The target was the tellurite resistance protein TerB from Alphaproteobacteria, possibly a single domain of it.

Target sequence: MHPHHLALIYTMVLMSAADSEMSDAELATLGKIVRTWPVFRDFDREHLTEAAQDCAGLLQAEEGLETTVQRIDQDLPERLHETAYALACEIAAADGSAGLEEMRLLEILRDRLRIPRLSAAAIEHATRVRHLTA

Starting nanobody (VHH), numbered sequentially along the chain: QVQLVESGGGLVQAGGSLRLSCAASGFTISDSLAAWYRQAPGKEREWVAAISDELFGTKYADSVKGRFTISRDNAKNTVYLQMNSLKPEDTAVYYCYVYDGSDYWGQGTQVTVSA

Every structure and effect on binding described here was computed by a prediction model, so each is a plausible estimate and none is a measurement.

## Design 1: S30D

The CDR1 substitution S30D was predicted to be tolerated, with little change in binding. S30 had only grazed the target's R117, whereas D30 formed a salt bridge with it. The binder's D31 already paired with that arginine, which may explain why another acid added so little. The starting design remained the parent sequence.

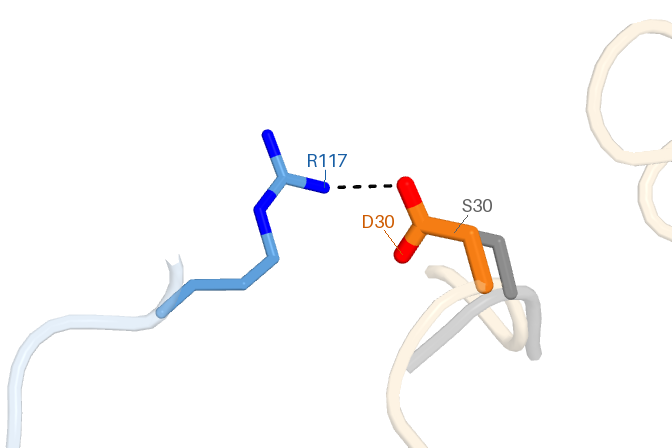
S30D beside the target's R117, with the old side chain in gray, the new one in orange and target residues in blue. In every panel, a dashed line is a polar contact in that particular model; the text goes by what most predictions agree on, which may be fewer bonds.

## Design 2: S32H and Y99N

With S32H in CDR1 and Y99N in CDR3, predicted affinity increased greatly. S32 had made only slight contact with the target's E107, but the longer H32 packed against it and formed a hydrogen bond. Y99 had rested on the target's E107 and I108, and the smaller N99 kept only the E107 contact.

In CDR2, the binder's E54 gave up its packing on the target's E124 and a backbone hydrogen bond with R128, and instead packed against and hydrogen-bonded to H125. Polar side chains plausibly suited the acidic E107, although this design could not divide the credit between them. Both substitutions were carried into the new parent sequence.

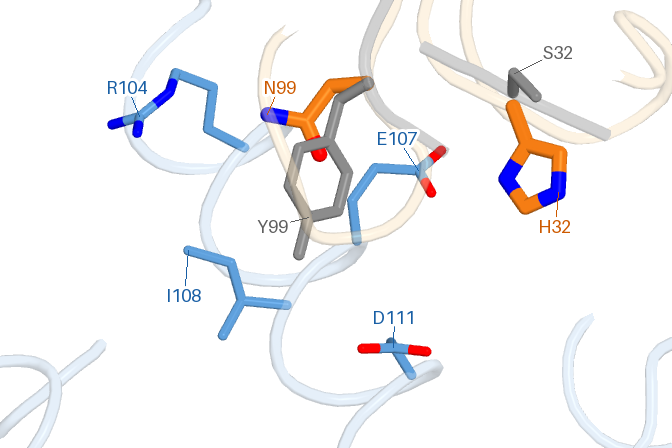
S32H and Y99N with the target's R104, E107, I108 and D111.

## Design 3: N99E

N99E was predicted to be severely damaging. The binder's N99 had packed on the target's E107, and with glutamate there the model could not place the nanobody reliably. Repulsion from E107, and perhaps the nearby D111, was a likely cause. The parent sequence was kept.

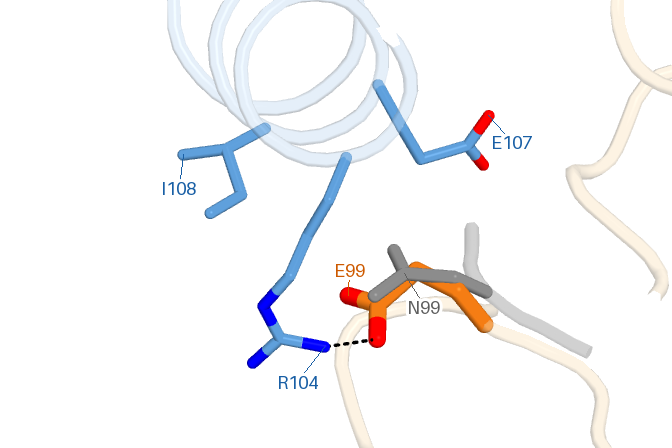
N99E with the target's R104, E107 and I108.

## Design 4: L55F

L55F, in CDR2, gave a poorer predicted binder and was dropped. L55 had sat against the target's C89, E124, T127 and R128. Phenylalanine kept the last three but exchanged C89 for A93. On the binder, D53 also lost its packing on the target's E124, and E54 lost hold of H125. The larger, rigid ring may have fitted this site only by disturbing the neighboring loop residues.

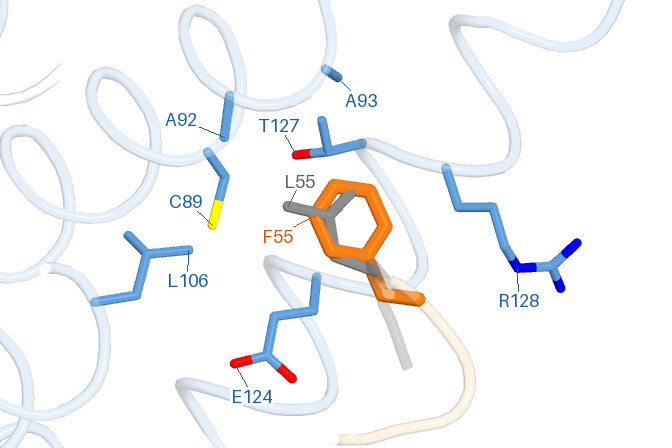
L55F among the target's C89, A92, A93, L106, E124, T127 and R128.

## Design 5: D100K

The CDR3 charge reversal D100K scored far below the parent sequence and was not retained. The binder's D100 had lain at the edge of the target's E107 and D111, so lysine might have seemed a natural partner. Yet K100 merely brushed E107 and made no salt bridge. The binder's L33 lost its packing on E107, while E54 regained its earlier contacts with the target's E124 and R128. These modest shifts did not explain so large a drop.

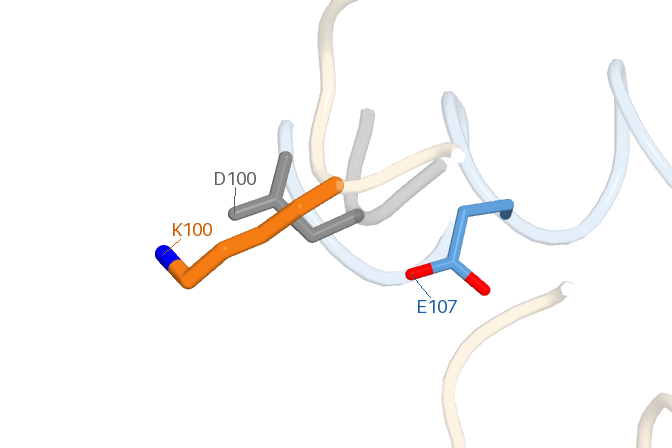
D100K near the target's E107.

## Design 6: E54L and L55F

Combining E54L with L55F was predicted to diminish binding sharply, and no dependable pose emerged. The binder's E54 had supplied a hydrogen bond to the target's H125 and a salt bridge to R128, neither of which a leucine side chain can form. L55F had already been unfavorable alone, and losing these polar contacts probably compounded the problem. Neither substitution was kept.

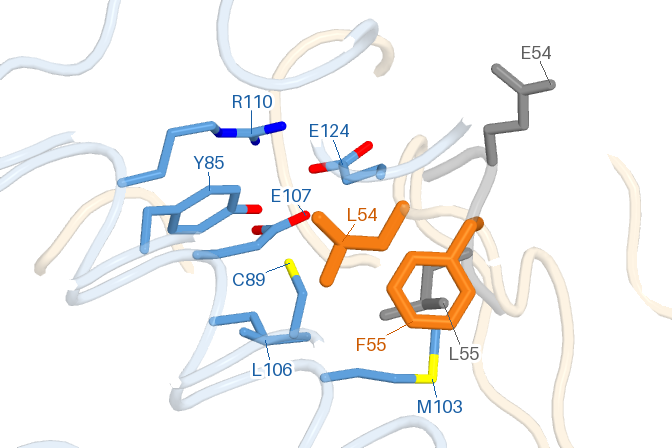
E54L and L55F with the target's Y85, C89, M103, L106, E107, R110 and E124.

## Design 7: L33E and N99Y

L33E together with N99Y made a much poorer predicted binder, whose position on the target was uncertain. In the parent sequence, L33 of CDR1 packed on the target's L100, M103, R104 and E107 and made a backbone hydrogen bond with E107. Glutamate would put a charge against this partly hydrophobic surface, next to another acid. That was a plausible cost, but it could not be separated from the return of tyrosine at binder position 99. The pair was discarded.

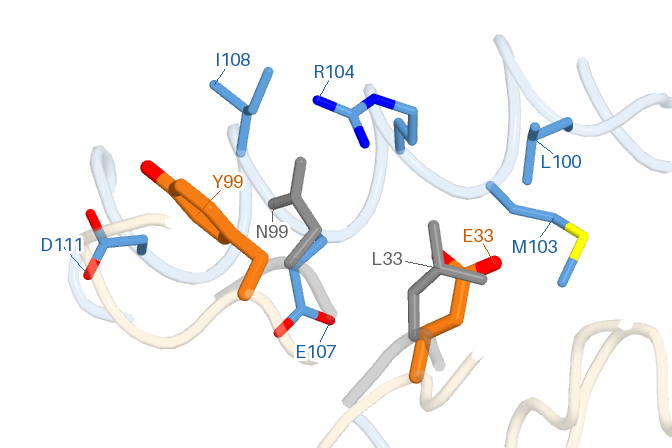
L33E and N99Y with the target's L100, M103, R104, E107, I108 and D111.

## Design 8: F56L

F56L, in CDR2, was predicted to boost binding. F56 had spread across the target's A92, A98, E102, M103 and L106, while leucine touched only E102, M103 and L106. Nearby, the binder's A50 now packed on M103 and its K59 hydrogen-bonded to the backbone of the target's A98, although D31 lost its salt bridge to R117.

A smaller hydrophobic side chain may have let the surrounding residues settle more comfortably, even though it covered less of the target itself. This design became the parent sequence.

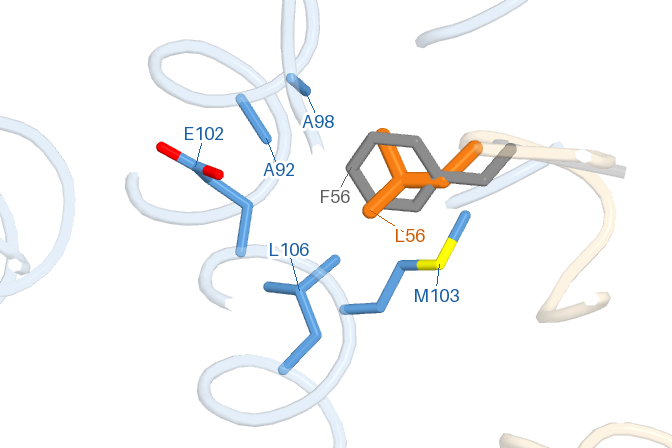
F56L against the target's A92, A98, E102, M103 and L106.

## Design 9: E54N

Predicted affinity decreased steeply with E54N, and the modelled pose shifted. In place of glutamate's contacts with the target's H125 and R128, N54 hydrogen-bonded to the backbone of M103 and packed on L106. The binder's H32 and L33 lost their packing on the target's E107, and H32 its hydrogen bond as well. Its D53 gained a salt bridge to R117 but came close to the like charge of E107.

The shorter, neutral amide apparently could not hold CDR2 at H125 and R128. The parent sequence kept E54.

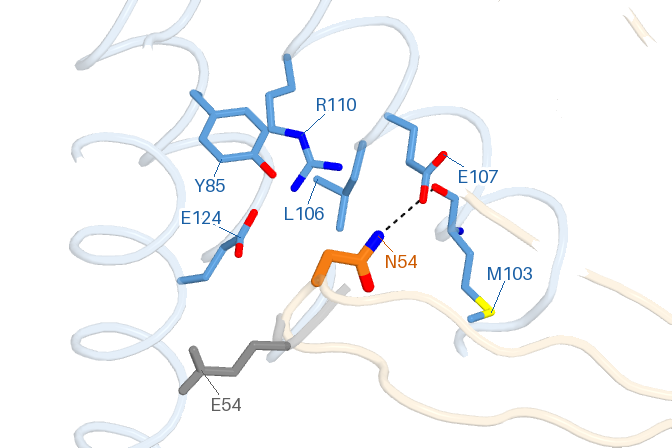
E54N, with the old binder laid onto the new pose, among the target's Y85, M103, L106, E107, R110 and E124.

## Design 10: D100S

D100S was predicted to be highly damaging and was set aside. Like the aspartate, S100 made only marginal contact with the target's E107, and the one notable loss elsewhere was the packing of the binder's A50 on the target's M103. The contacts again offered little explanation. Since both lysine and serine fared badly, D100 may have helped shape the CDR3 loop.

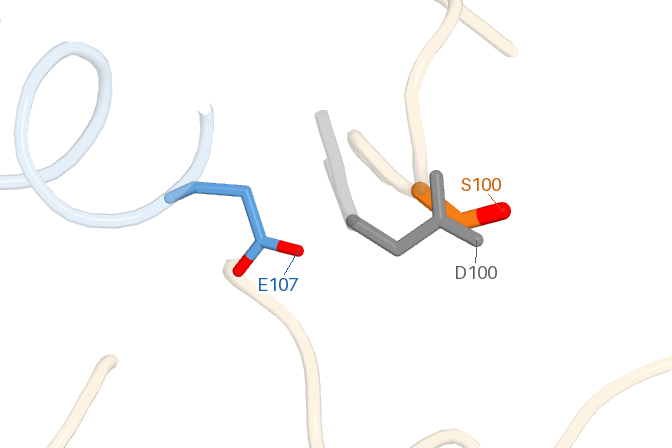
D100S near the target's E107.

## Design 11: H32F

The H32F design scored well below the parent sequence, a large loss, so histidine stayed. F32 still packed on the target's E107 but could not hydrogen-bond to it, and the binder's neighboring L33 lost its packing on the same residue. A ring alone seemed insufficient here, which suggested that histidine's polar nitrogens mattered.

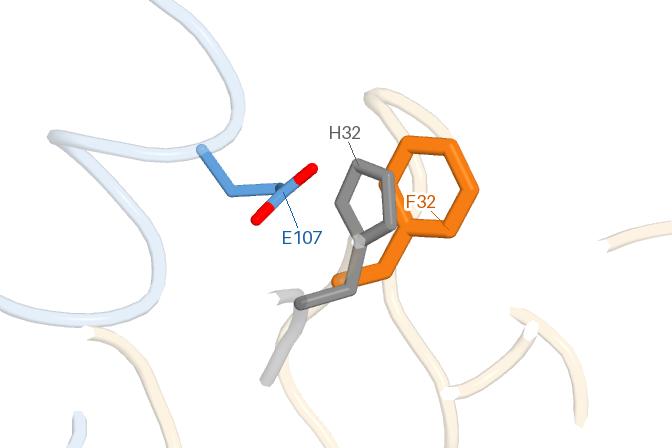
H32F beside the target's E107.

## Design 12: A50W and G101R

A50W in CDR2 and G101R in CDR3 together caused a large decrease in predicted affinity, leaving no trustworthy pose. The binder's A50 had packed on the target's M103, and G101 had skimmed E107, I108 and D111. Tryptophan may have been too bulky, or arginine may have crowded the interface or restricted the loop despite its complementary charge. The two effects were not separated, and neither substitution went forward.

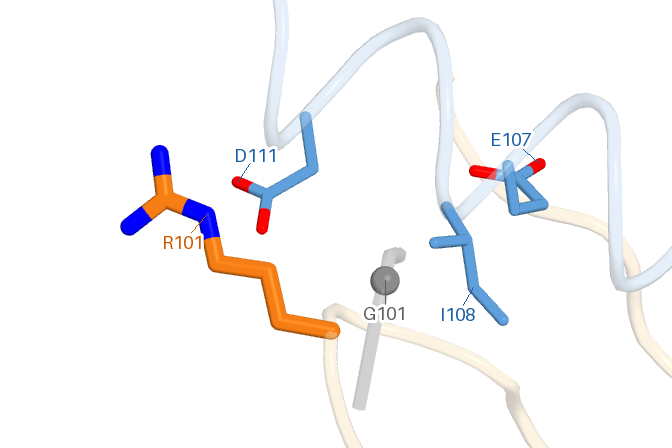
G101R, with the variant laid onto the earlier design's pose, near the target's E107, I108 and D111.

## Design 13: H32N and E54L

Pairing H32N with E54L gave a far poorer predicted binder that the model could not dock with confidence. Asparagine can donate hydrogen bonds but may not reach the target's E107 as histidine did, while leucine could not reproduce E54's polar contacts with the target's H125 and R128. Either change could have been responsible. The parent sequence was unchanged.

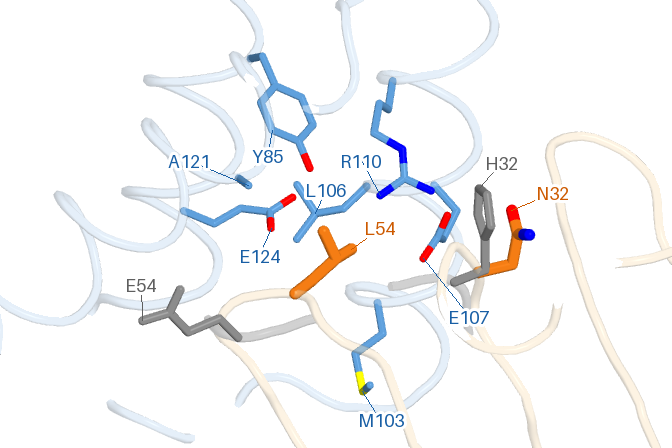
H32N and E54L with the target's Y85, M103, L106, E107, R110, A121 and E124.

## Design 14: D53G and G57L

The CDR2 pair D53G and G57L was predicted to diminish binding greatly, and the pose became unreliable. The binder's D53 had formed a salt bridge with the target's R110 and packed on E124, while G57 lay just within reach of M103. Adding one glycine and removing another could have reshaped the loop, besides deleting the contacts of D53. Neither was tested alone, and both were dropped.

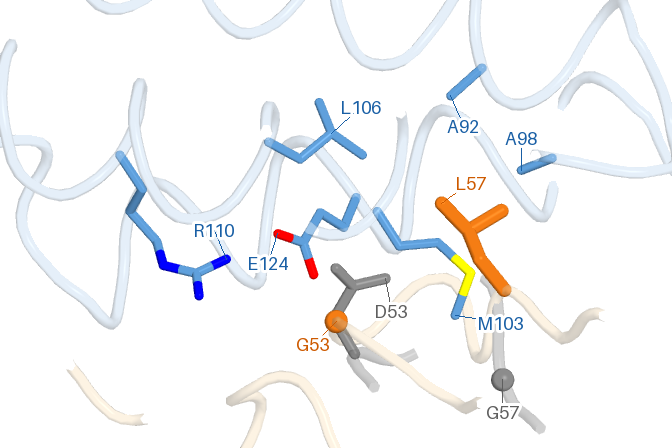
D53G and G57L with the target's A92, A98, M103, L106, R110 and E124.

## Design 15: E54I

E54I scored far below the parent sequence, with no convincing pose, and was not kept. Isoleucine offered neither a charge for the target's R128 nor a hydrogen-bonding group for H125. Along with the asparagine and leucine designs, this suggested that binder position 54 needed the reach and negative charge of glutamate.

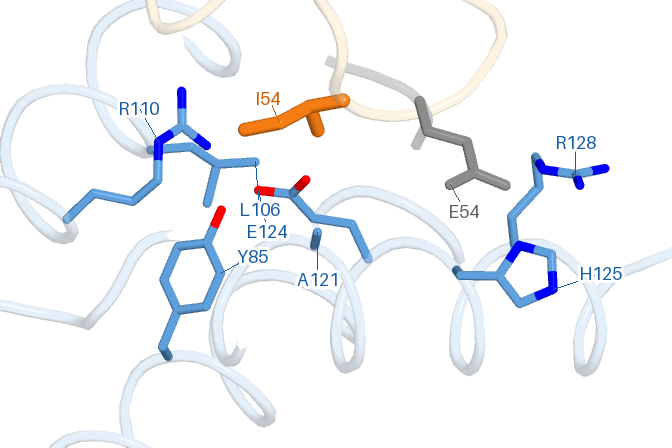
E54I, with the variant laid onto the earlier design's pose, among the target's Y85, L106, R110, A121, E124, H125 and R128.

## Design 16: D53N

D53N was predicted to be advantageous. The binder's D53 had paired with the target's R110 but also pressed against the negatively charged E124. Asparagine gave up the salt bridge, kept the packing and hydrogen-bonded to E124. R110 found other partners, making hydrogen bonds with the binder's H32 and, through a backbone contact, D31.

The binder lost the contacts of A50 with M103 and K59 with A98, and N99 loosened from E107. Replacing a repulsion with a hydrogen bond appeared to outweigh these losses, and N53 joined the parent sequence.

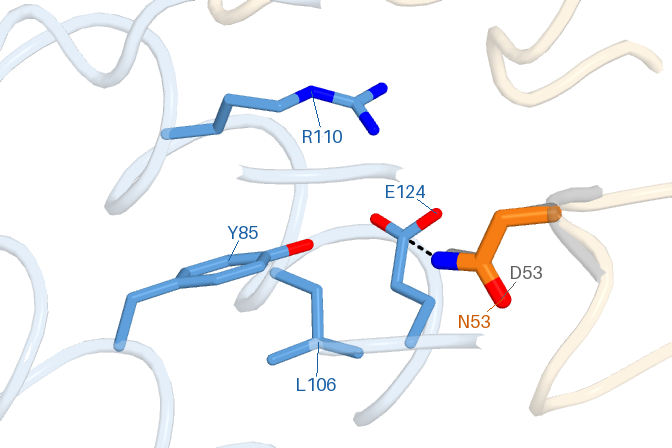
D53N with the target's Y85, L106, R110 and E124.

## Design 17: N99Y

Restoring the original tyrosine with N99Y decreased predicted affinity. N99 had only lightly touched the target's R104 and E107, whereas Y99 packed on E107 and I108. However, the binder's H32 lost its packing on E107 and its hydrogen bond to R110. The bulky ring may have gained its contacts at histidine's expense, which suggested that Y99N had contributed to the gain in design 2. Asparagine was retained.

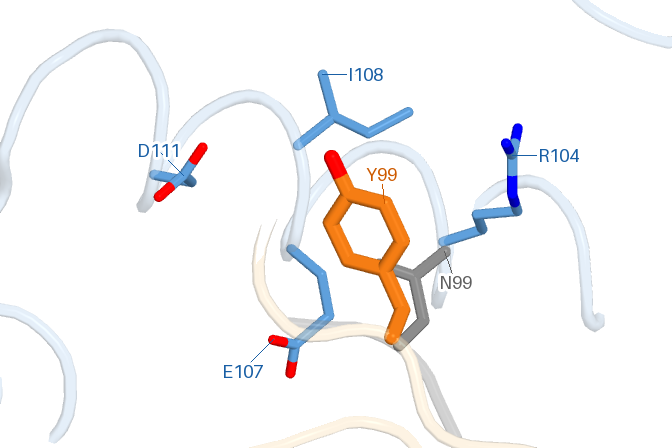
N99Y with the target's R104, E107, I108 and D111.

## Design 18: D103S

D103S, in CDR3, left predicted affinity essentially unchanged. The binder's D103 had formed a salt bridge with the target's R104, and serine made no consistent contact. The bridge therefore seemed dispensable, perhaps because an exposed charge pair gains little over contact with water. The parent sequence kept D103.

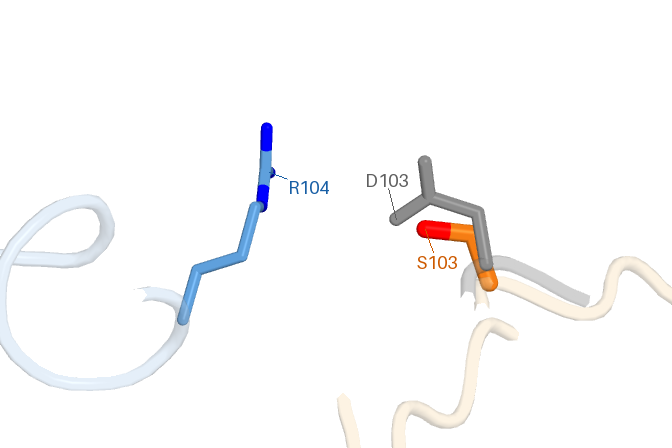
D103S near the target's R104.

## Final design and what the predictions favored

The best design overall was design 16, carrying S32H, D53N, F56L and Y99N. It was a far better predicted binder than the starting nanobody, and its interface was modelled with confidence.

Final sequence: QVQLVESGGGLVQAGGSLRLSCAASGFTISDHLAAWYRQAPGKEREWVAAISNELLGTKYADSVKGRFTISRDNAKNTVYLQMNSLKPEDTAVYYCYVNDGSDYWGQGTQVTVSA

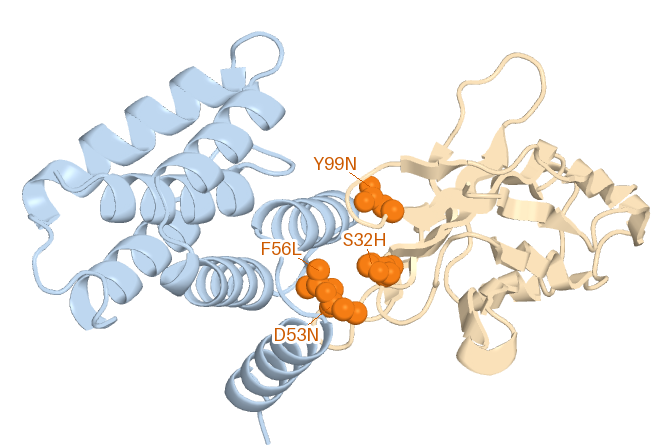
The final complex, with the target in pale blue, the binder in pale orange and the side chains that differ from the start as orange spheres.

The predictions favored compact hydrophobic side chains on the target's helical face. The binder's L33 covered L100, M103, R104 and E107, supported by framework W47 on L100. Its L55 lay against the target's C89, E124, T127 and R128, and its L56 against M103 and L106. Leucine did better than phenylalanine at both 55 and 56.

Around this packing, the predictions favored closely matched polar groups on the binder: histidine at 32 for the target's E107 and R110, neutral asparagine at 53 for E124, and glutamate at 54 for H125 and R128. They also preferred a small, neutral asparagine at binder position 99 and, for reasons the contacts did not reveal, aspartate at 100.

The changes to avoid in the binder were an acid at 53 or 99, facing the target's E124 or E107, phenylalanine at 32, tyrosine at 99, and replacement of E54 or D100. Adding a salt bridge at binder position 30 or removing one at 103 made little predicted difference, so well-fitted contacts appeared to matter more than additional ones.